One leucine stands out at this site on an Rrf2 family transcriptional regulator from Enterobacteriaceae: all three helices of the starting minibinder converge on it. The structures and binding effects described here are all computed predictions, and none comes from an experiment.

Target sequence: MIIASRHEAAFEILCALNSTDITPVSELTIKTGRCNSAIEQVMSPLRRAGLVESLRGPGGGYRMTRPLTQINVSDLINALDTNHVNKRNTGLLAALMPQIQLTPLSDLADRLASAGGAA

Starting binder: PRIDVEALSDAEVEERAIVGTLGAADEDAPPFSEEEYDLVDRLAAEFIRRVGPEEAHRRFLDRLARFLA

That leucine is target Leu92. To one side of it, the end of binder helix 1 and the following loop pair with the backbone of target Ile3. Helix 2 lies along the target loop around Thr90, while helix 3 runs past target residues from Gln99 to Leu112. Each variant is made from, and compared with, the best design so far, called the reference. Substitutions always belong to the binder.

## Variant 1: Ala25

What does A25M do at the end of helix 1?

Prediction: The modelled interface deteriorates. Binder Ala25 rests against target Ile3, and their backbones share a hydrogen bond. Methionine gives up both contacts and meets target Leu93 instead, while binder Phe60 loses touch with that leucine. The longer side chain probably leaves too little room for the backbones to pair. Alanine stays.

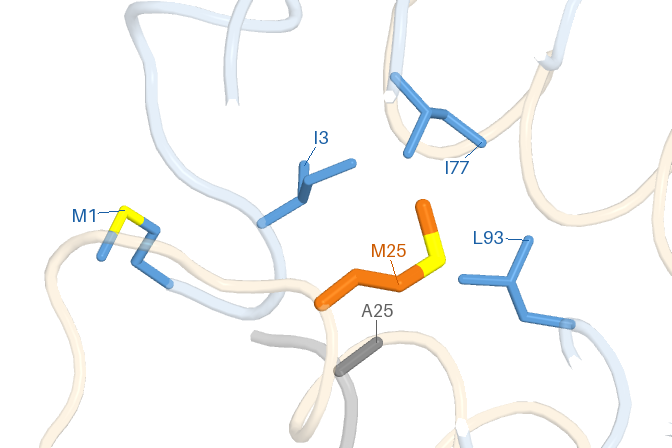
A25M beside target Met1, Ile3, Ile77 and Leu93, with the old side chain gray, the new one orange and target residues blue. The close-ups each come from a single predicted structure, whose polar contacts are dashed; some don't hold up in repeat predictions, and the text doesn't count them.

## Variant 2: Phe67

How does F67I, late in helix 3, affect the design?

Prediction: It is predicted to impair binding and is dropped. Binder Phe67 leans on target Ile3, whereas isoleucine only grazes target Ile2 and Glu8. Binder Ala25 and Glu27 also lose their backbone hydrogen bonds to Ile3. A short, branched side chain may lack the reach to steady the target's N-terminus.

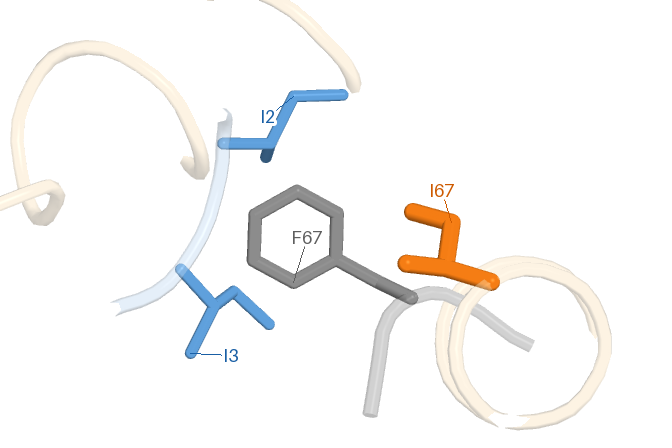
F67I with target Ile2 and Ile3.

## Variant 3: Phe67 again

What about F67R at the same position?

Prediction: The modelled interaction gets stronger. Arginine keeps the contact with target Ile3 and adds a salt bridge to target Glu8. It seems suited to this mixed surface, offering a hydrocarbon stem to the isoleucine and a positive tip to the glutamate. F67R enters the reference.

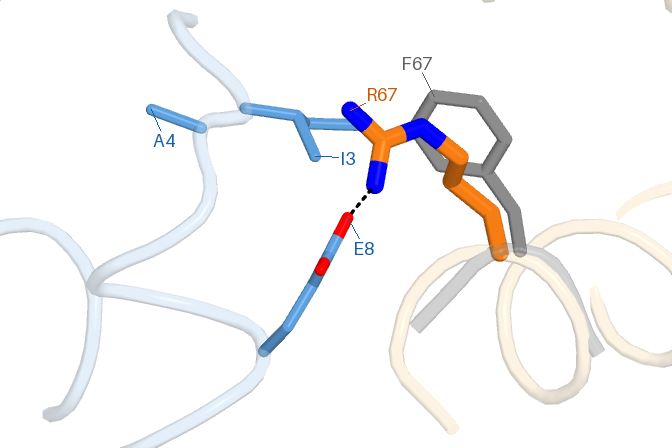
F67R with target Ile3, Ala4 and Glu8.

## Variant 4: Phe32

What follows from F32K, in the loop between helices 1 and 2?

Prediction: The predicted effect is negative, so phenylalanine stays. Neither side chain holds a steady contact with the target. Elsewhere, the backbone bond to target Ile3 passes from binder Ala25 to Leu22, and binder Ala24 leaves target Thr90. Direct contacts offer no explanation, though the ring may help shape the binder's own loop.

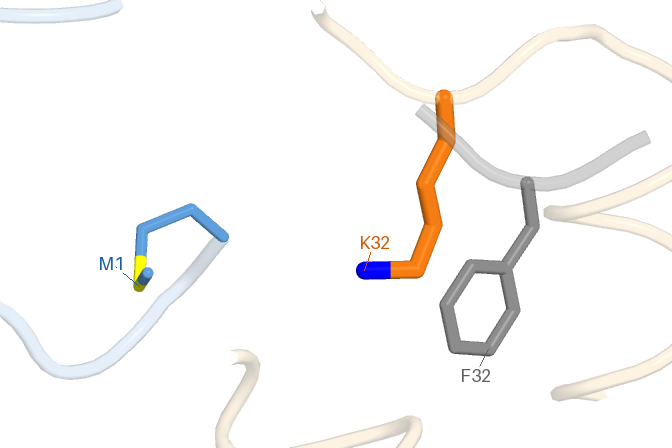
F32K with target Met1.

## Variant 5: Pro53 and His57

How do P53R and H57L fare together, early in helix 3?

Prediction: The modelled interface improves. Binder Pro53 only brushes target Leu96, but arginine forms hydrogen bonds to target Gln99 and the backbone of target Ala95. At binder position 57, leucine keeps histidine's contact with Gln99 and also covers Leu96. The gain could come from the polar bonds, the hydrophobic cover or both. Both substitutions are carried forward.

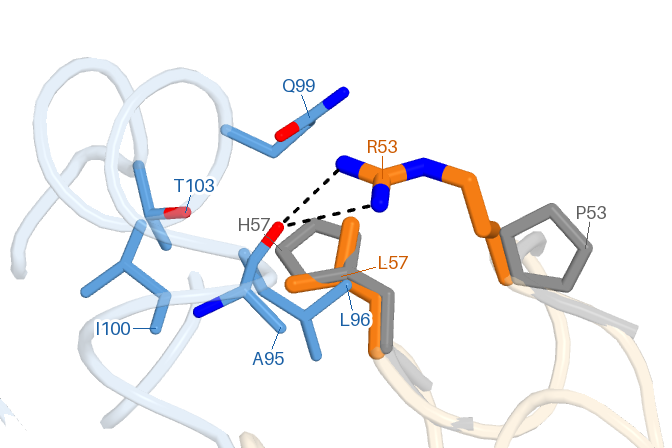
P53R and H57L with target Ala95, Leu96, Gln99, Ile100 and Thr103.

## Variant 6: Ala65 and Arg67

What happens with A65L and R67M, near the other end of helix 3?

Prediction: The modelled interaction gets much weaker, and the pair is discarded. At position 65, leucine keeps alanine's contact with target Leu108 but trades target Leu112 for Arg111. Uncharged methionine retains neither the salt bridge to target Glu8 nor the contact with target Ile3, and binder Ala25 also lets go of Ile3. A looser hold on the target's N-terminus is a plausible cause, although either substitution could contribute.

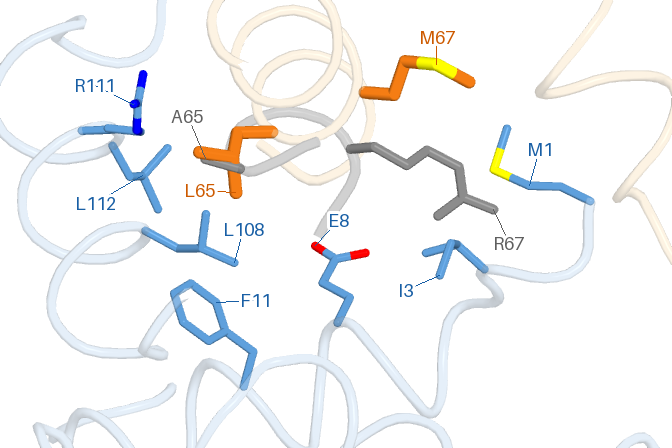
A65L and R67M with target Ile3, Glu8, Leu108, Arg111 and Leu112.

## Variant 7: Leu61 and Leu64

How does the middle of helix 3 respond to L61W with L64I?

Prediction: The modelled interface deteriorates sharply. Tryptophan keeps the target partners of binder Leu61 (Thr103, Leu108 and Arg111) and adds target Val73 and Ile100. Position 64 makes only glancing contact before and after. Meanwhile, binder Ala25 separates from target Ile3, and binder Asp26 loses its backbone bond to target Lys87. The large ring may win local contact at the cost of the overall fit. Both leucines stay.

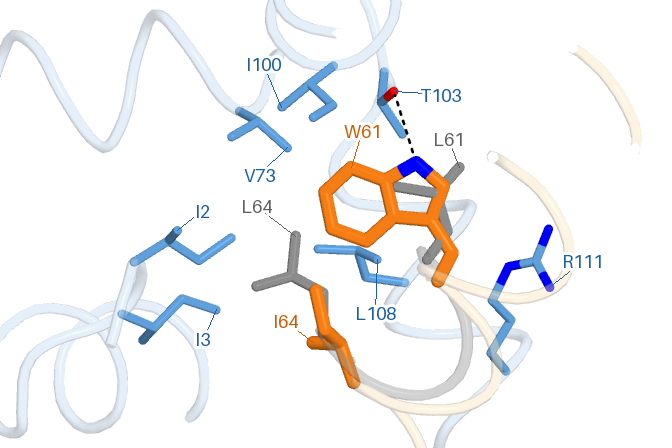
L61W and L64I with target Ile3, Val73, Ile100, Thr103, Leu108 and Arg111.

## Variant 8: Ala24 and Tyr37

What is the effect of A24Q in helix 1 with Y37E in helix 2?

Prediction: The pair is predicted to impair binding and is not kept. Like tyrosine, glutamate lies against target Arg88 and Thr90, and it adds a salt bridge to Arg88. Glutamine, however, loses alanine's contact with Thr90, and neighbouring binder Ala25 and Asp26 lose their backbone bonds to the target. The new charge pair apparently cannot offset a disturbed end of helix 1.

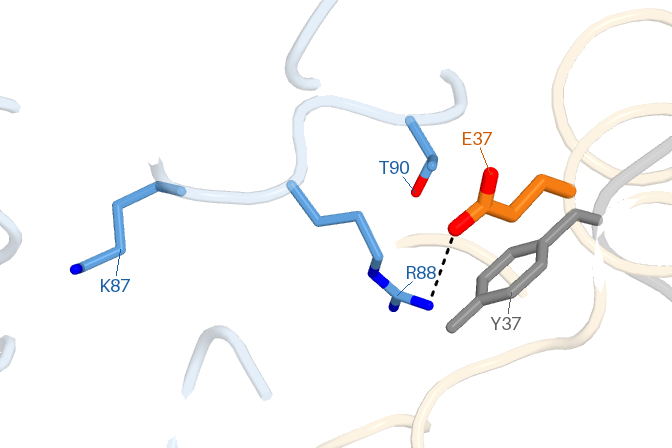
Y37E with target Lys87, Arg88 and Thr90.

## Variant 9: Glu34 and Arg67

What if E34V in helix 2 and R67V in helix 3 replace charged residues with valine?

Prediction: The modelled interaction gets weaker, leaving the reference as it is. Binder position 34 loses its salt bridge to target Arg88. Position 67 loses its bridge to target Glu8 and now scarcely reaches target Ile3. Valine may be too short there, echoing isoleucine, but this variant cannot separate the two substitutions.

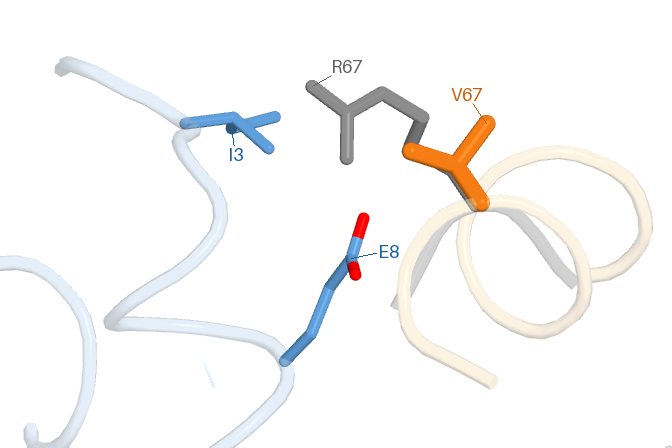
R67V with target Ile3 and Glu8.

## Variant 10: Tyr37 and Leu61

How do Y37T in helix 2 and L61Y in helix 3 combine?

Prediction: The predicted effect is strongly negative. Threonine loses the contact that binder Tyr37 has with target Arg88 and only skims target Thr90. At position 61, tyrosine keeps leucine's partners and adds a hydrogen bond to target Thr103. Yet binder Ala25 and Glu27 both lose their backbone pairing with target Ile3. As with tryptophan, a ring at 61 may shift how the binder sits. Neither substitution is kept.

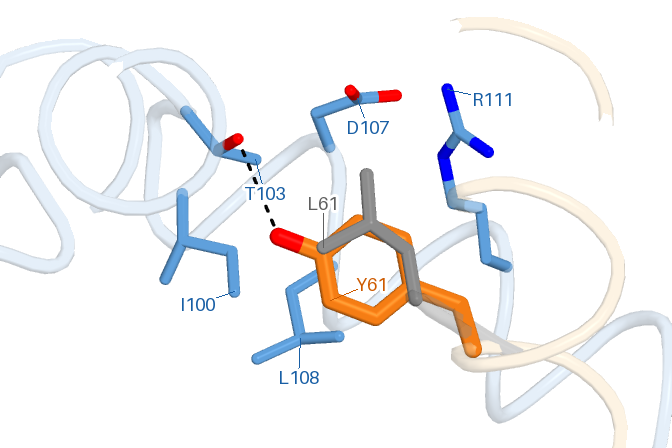
L61Y with target Ile100, Thr103, Asp107, Leu108 and Arg111.

## Variant 11: Phe60 and Leu61

What do the adjacent substitutions F60K and L61N do in helix 3?

Prediction: They are predicted to impair binding severely and are dropped. In the reference, binder Phe60 nestles among target Leu92, Leu93 and Ile100, and binder Leu61 meets target Thr103, Leu108 and Arg111. The variant cannot be placed reliably on the target, so its contacts are unknown. Charged and polar side chains are probably costly to bury against this largely hydrophobic surface.

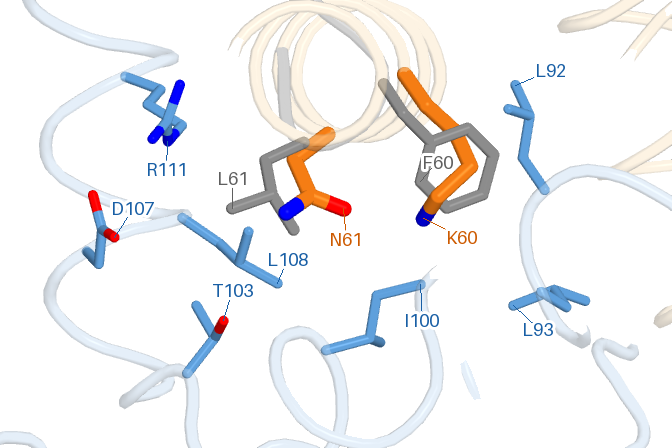
F60K and L61N, laid onto the reference's pose, with target Leu92, Leu93, Ile100, Thr103, Leu108 and Arg111.

## Variant 12: Pro31 and Tyr37

What comes of P31F in the loop and Y37F in helix 2?

Prediction: The modelled interface is essentially unchanged, and the reference stands. Binder Pro31 has only a faint contact with target Lys87, and phenylalanine finds no steady partner. At position 37, the ring still rests on target Arg88 and Thr90, which suggests that tyrosine's hydroxyl contributes little.

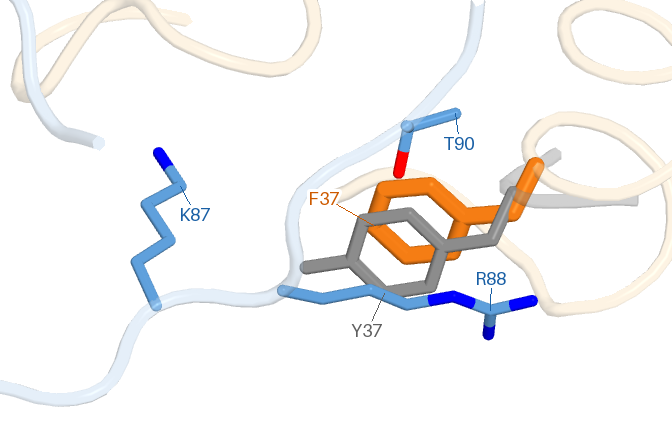
Y37F with target Lys87, Arg88 and Thr90.

## Variant 13: Arg58 and Ala69

How do R58W in helix 3 and A69S at the binder's C-terminus fare?

Prediction: The modelled interface deteriorates, so neither is retained. Binder position 58 still hydrogen-bonds to target Arg111 through its backbone, and serine touches target Leu112 just as alanine does. The contacts do not explain this result.

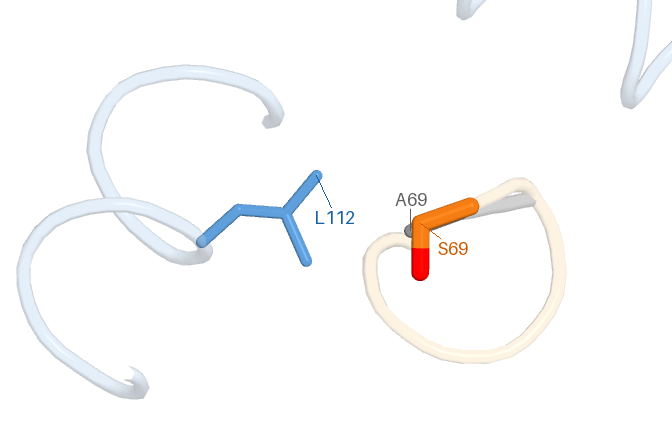
A69S with target Leu112.

## Variant 14: Ala17 and Pro31

What happens when A17Y in helix 1 accompanies P31K in the loop?

Prediction: The modelled interaction gets far weaker. Tyrosine presses against target Leu92, which binder Ala17 hardly reaches, while lysine loses proline's faint contact with target Lys87. Binder Thr21 no longer sits snugly against Leu92, and binder Ile48 leaves target Leu96. The added ring may displace residues that already fit well. The pair is set aside.

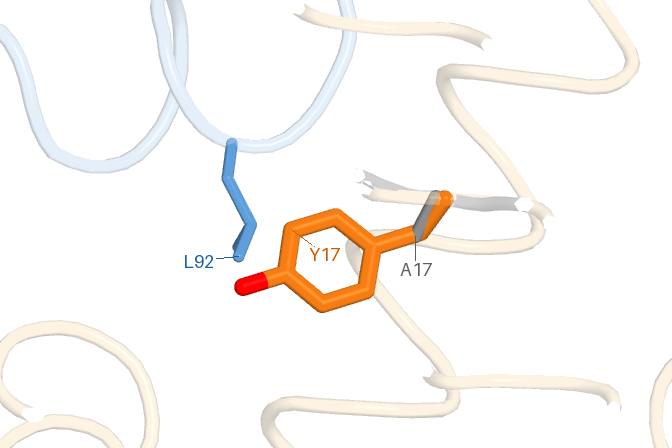
A17Y with target Leu92.

## Variant 15: Ala24 and Phe47

What is the result of A24T in helix 1 with F47M in helix 2?

Prediction: The predicted effect is negative, and the reference holds. Methionine preserves phenylalanine's contact with target Leu92. Threonine loses alanine's contact with target Thr90 and merely grazes target Ile3. Binder Ala25 and Asp26 lose their backbone bonds to the target, as in the variant containing A24Q. Both cases hint that position 24 has little spare room, though neither isolates it.

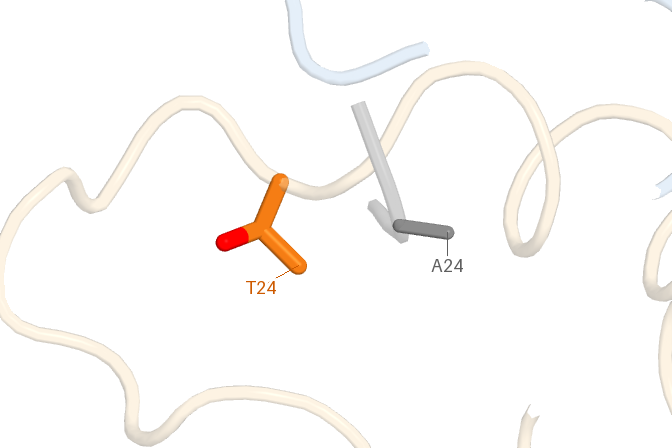
A24T, with the reference binder laid onto the new pose and no target residue close enough to draw.

## Variant 16: Phe60 and Arg66

How does helix 3 respond to F60L with R66F?

Prediction: The modelled interface deteriorates greatly. Leucine at 60 still reaches target Leu92 but loses target Leu93 and Ile100. Phenylalanine at 66 settles against target Leu112 and Ala115, which arginine only brushes. The backbone bonds of binder Ala25 and Asp26 to the target disappear too. Extra contact at the edge seems a poor exchange for a well-filled centre, and the variant is dropped.

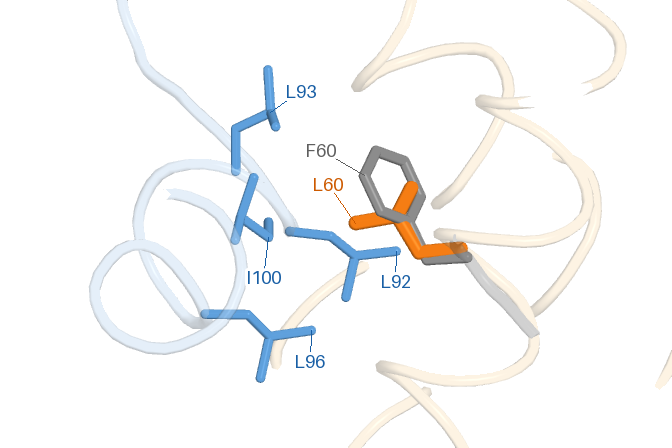
F60L with target Leu92, Leu93, Leu96 and Ile100.

## Variant 17: Arg53 and Arg67

What do R53L and R67N do at opposite ends of helix 3?

Prediction: They are predicted to impair binding greatly. Leucine lies against target Leu96, but its side chain cannot make arginine's hydrogen bonds to target Ala95 and Gln99. Short, neutral asparagine loses the salt bridge to target Glu8 and most of the contact with target Ile3. Long reach with a polar tip may matter at either position or both. The arginines stay.

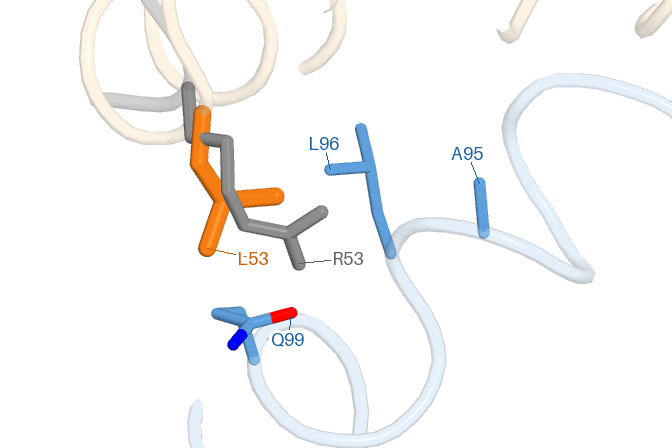
R53L with target Ala95, Leu96 and Gln99.

## Variant 18: Ala17

What does A17W do on its own in helix 1?

Prediction: The predicted effect is strongly negative. Alanine's light touch on target Leu92 gives way to an equally light one on target Leu96. Binder Thr21 and Phe47 both lose contact with Leu92, including the hydrogen bond from Thr21 to its backbone. This single substitution supports the idea that bulk at 17 disrupts the fit around that leucine. Alanine remains.

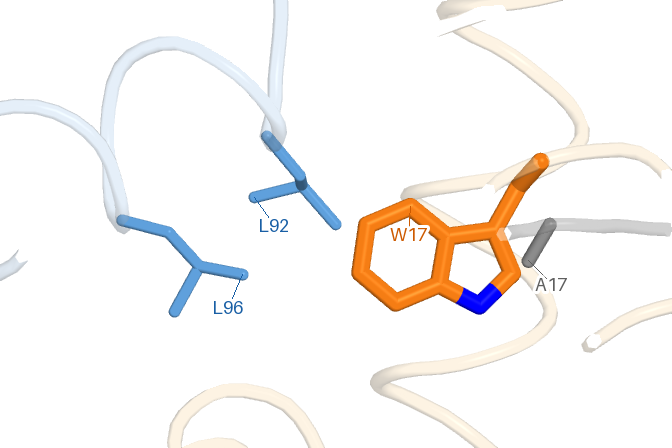
A17W with target Leu92 and Leu96.

## Variant 19: Pro1 and Glu34

What follows from P1S at the binder's N-terminus and E34P early in helix 2?

Prediction: The modelled interaction gets stronger, and both substitutions join the reference. Position 1 has no steady target contact in either form. Proline at 34 gives up the salt bridge to target Arg88, and binder Tyr37 also leaves that arginine, so the contacts do not account for the gain. Proline often suits the first turn of a helix, but neither substitution can be credited alone.

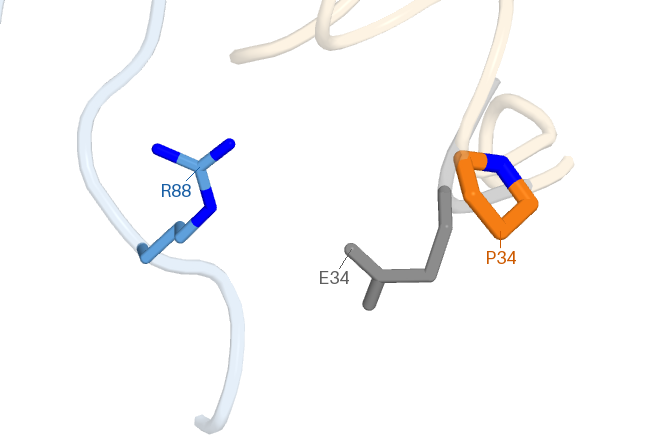
E34P with target Arg88.

## What this target wants

The best design carries P1S, E34P, P53R, H57L and F67R. Its interface is predicted with confidence, and its modelled interaction is much stronger than that of the starting binder.

Final binder: SRIDVEALSDAEVEERAIVGTLGAADEDAPPFSPEEYDLVDRLAAEFIRRVGREEALRRFLDRLARRLA

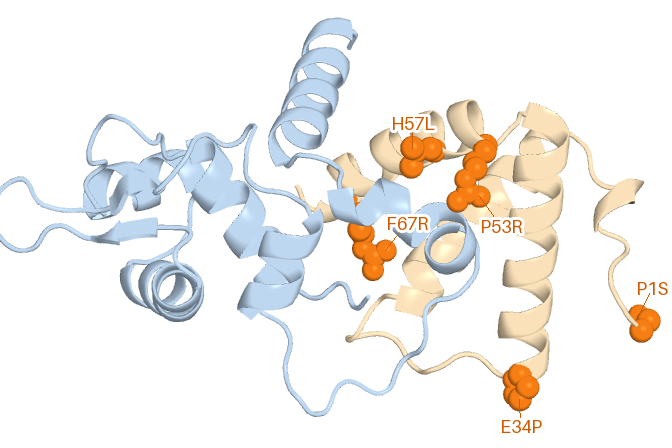
The whole final complex, with the target pale blue, the binder pale orange and the side chains that differ from the start as orange spheres.

The predictions favor a closely fitted hydrophobic centre. Binder Thr21, Ala44, Phe47, Ile48 and Phe60 surround target Leu92, with Thr21 also bonding to its backbone and the ring of Phe60 extending to target Leu93 and Ile100. Binder position 61 does best with leucine, facing target Thr103, Leu108 and Arg111. At binder position 37, either tyrosine or phenylalanine appears to suit target Thr90.

They also favor small residues on helix 1. Binder Ala17 seems to leave room around target Leu92, while binder Ala24 and Ala25 allow a close approach to target Thr90 and Ile3. The backbone bond between Ala25 and Ile3 is lost in many of the variants predicted to bind more weakly, even when the substitution lies elsewhere.

Toward the ends of helix 3, the predictions favor long polar side chains. Binder Arg53, introduced together with hydrophobic Leu57, engages target Ala95, Leu96 and Gln99. Arginine is also the best residue tried at binder position 67. It keeps its contact with target Ile3 in the final model, although its salt bridge to target Glu8 is no longer evident there. A salt bridge to target Arg88 appears dispensable.

The predictions argue against bulk at binder positions 17 and 25, short side chains at 67, and lysine in place of Phe32. Less directly, because those substitutions come in pairs, they argue against larger residues at 24, rings at 61, a smaller side chain at 60, and polar residues at 60 and 61. An added contact tends not to help when it costs the fit around target Leu92 or the backbone pairing with target Ile3.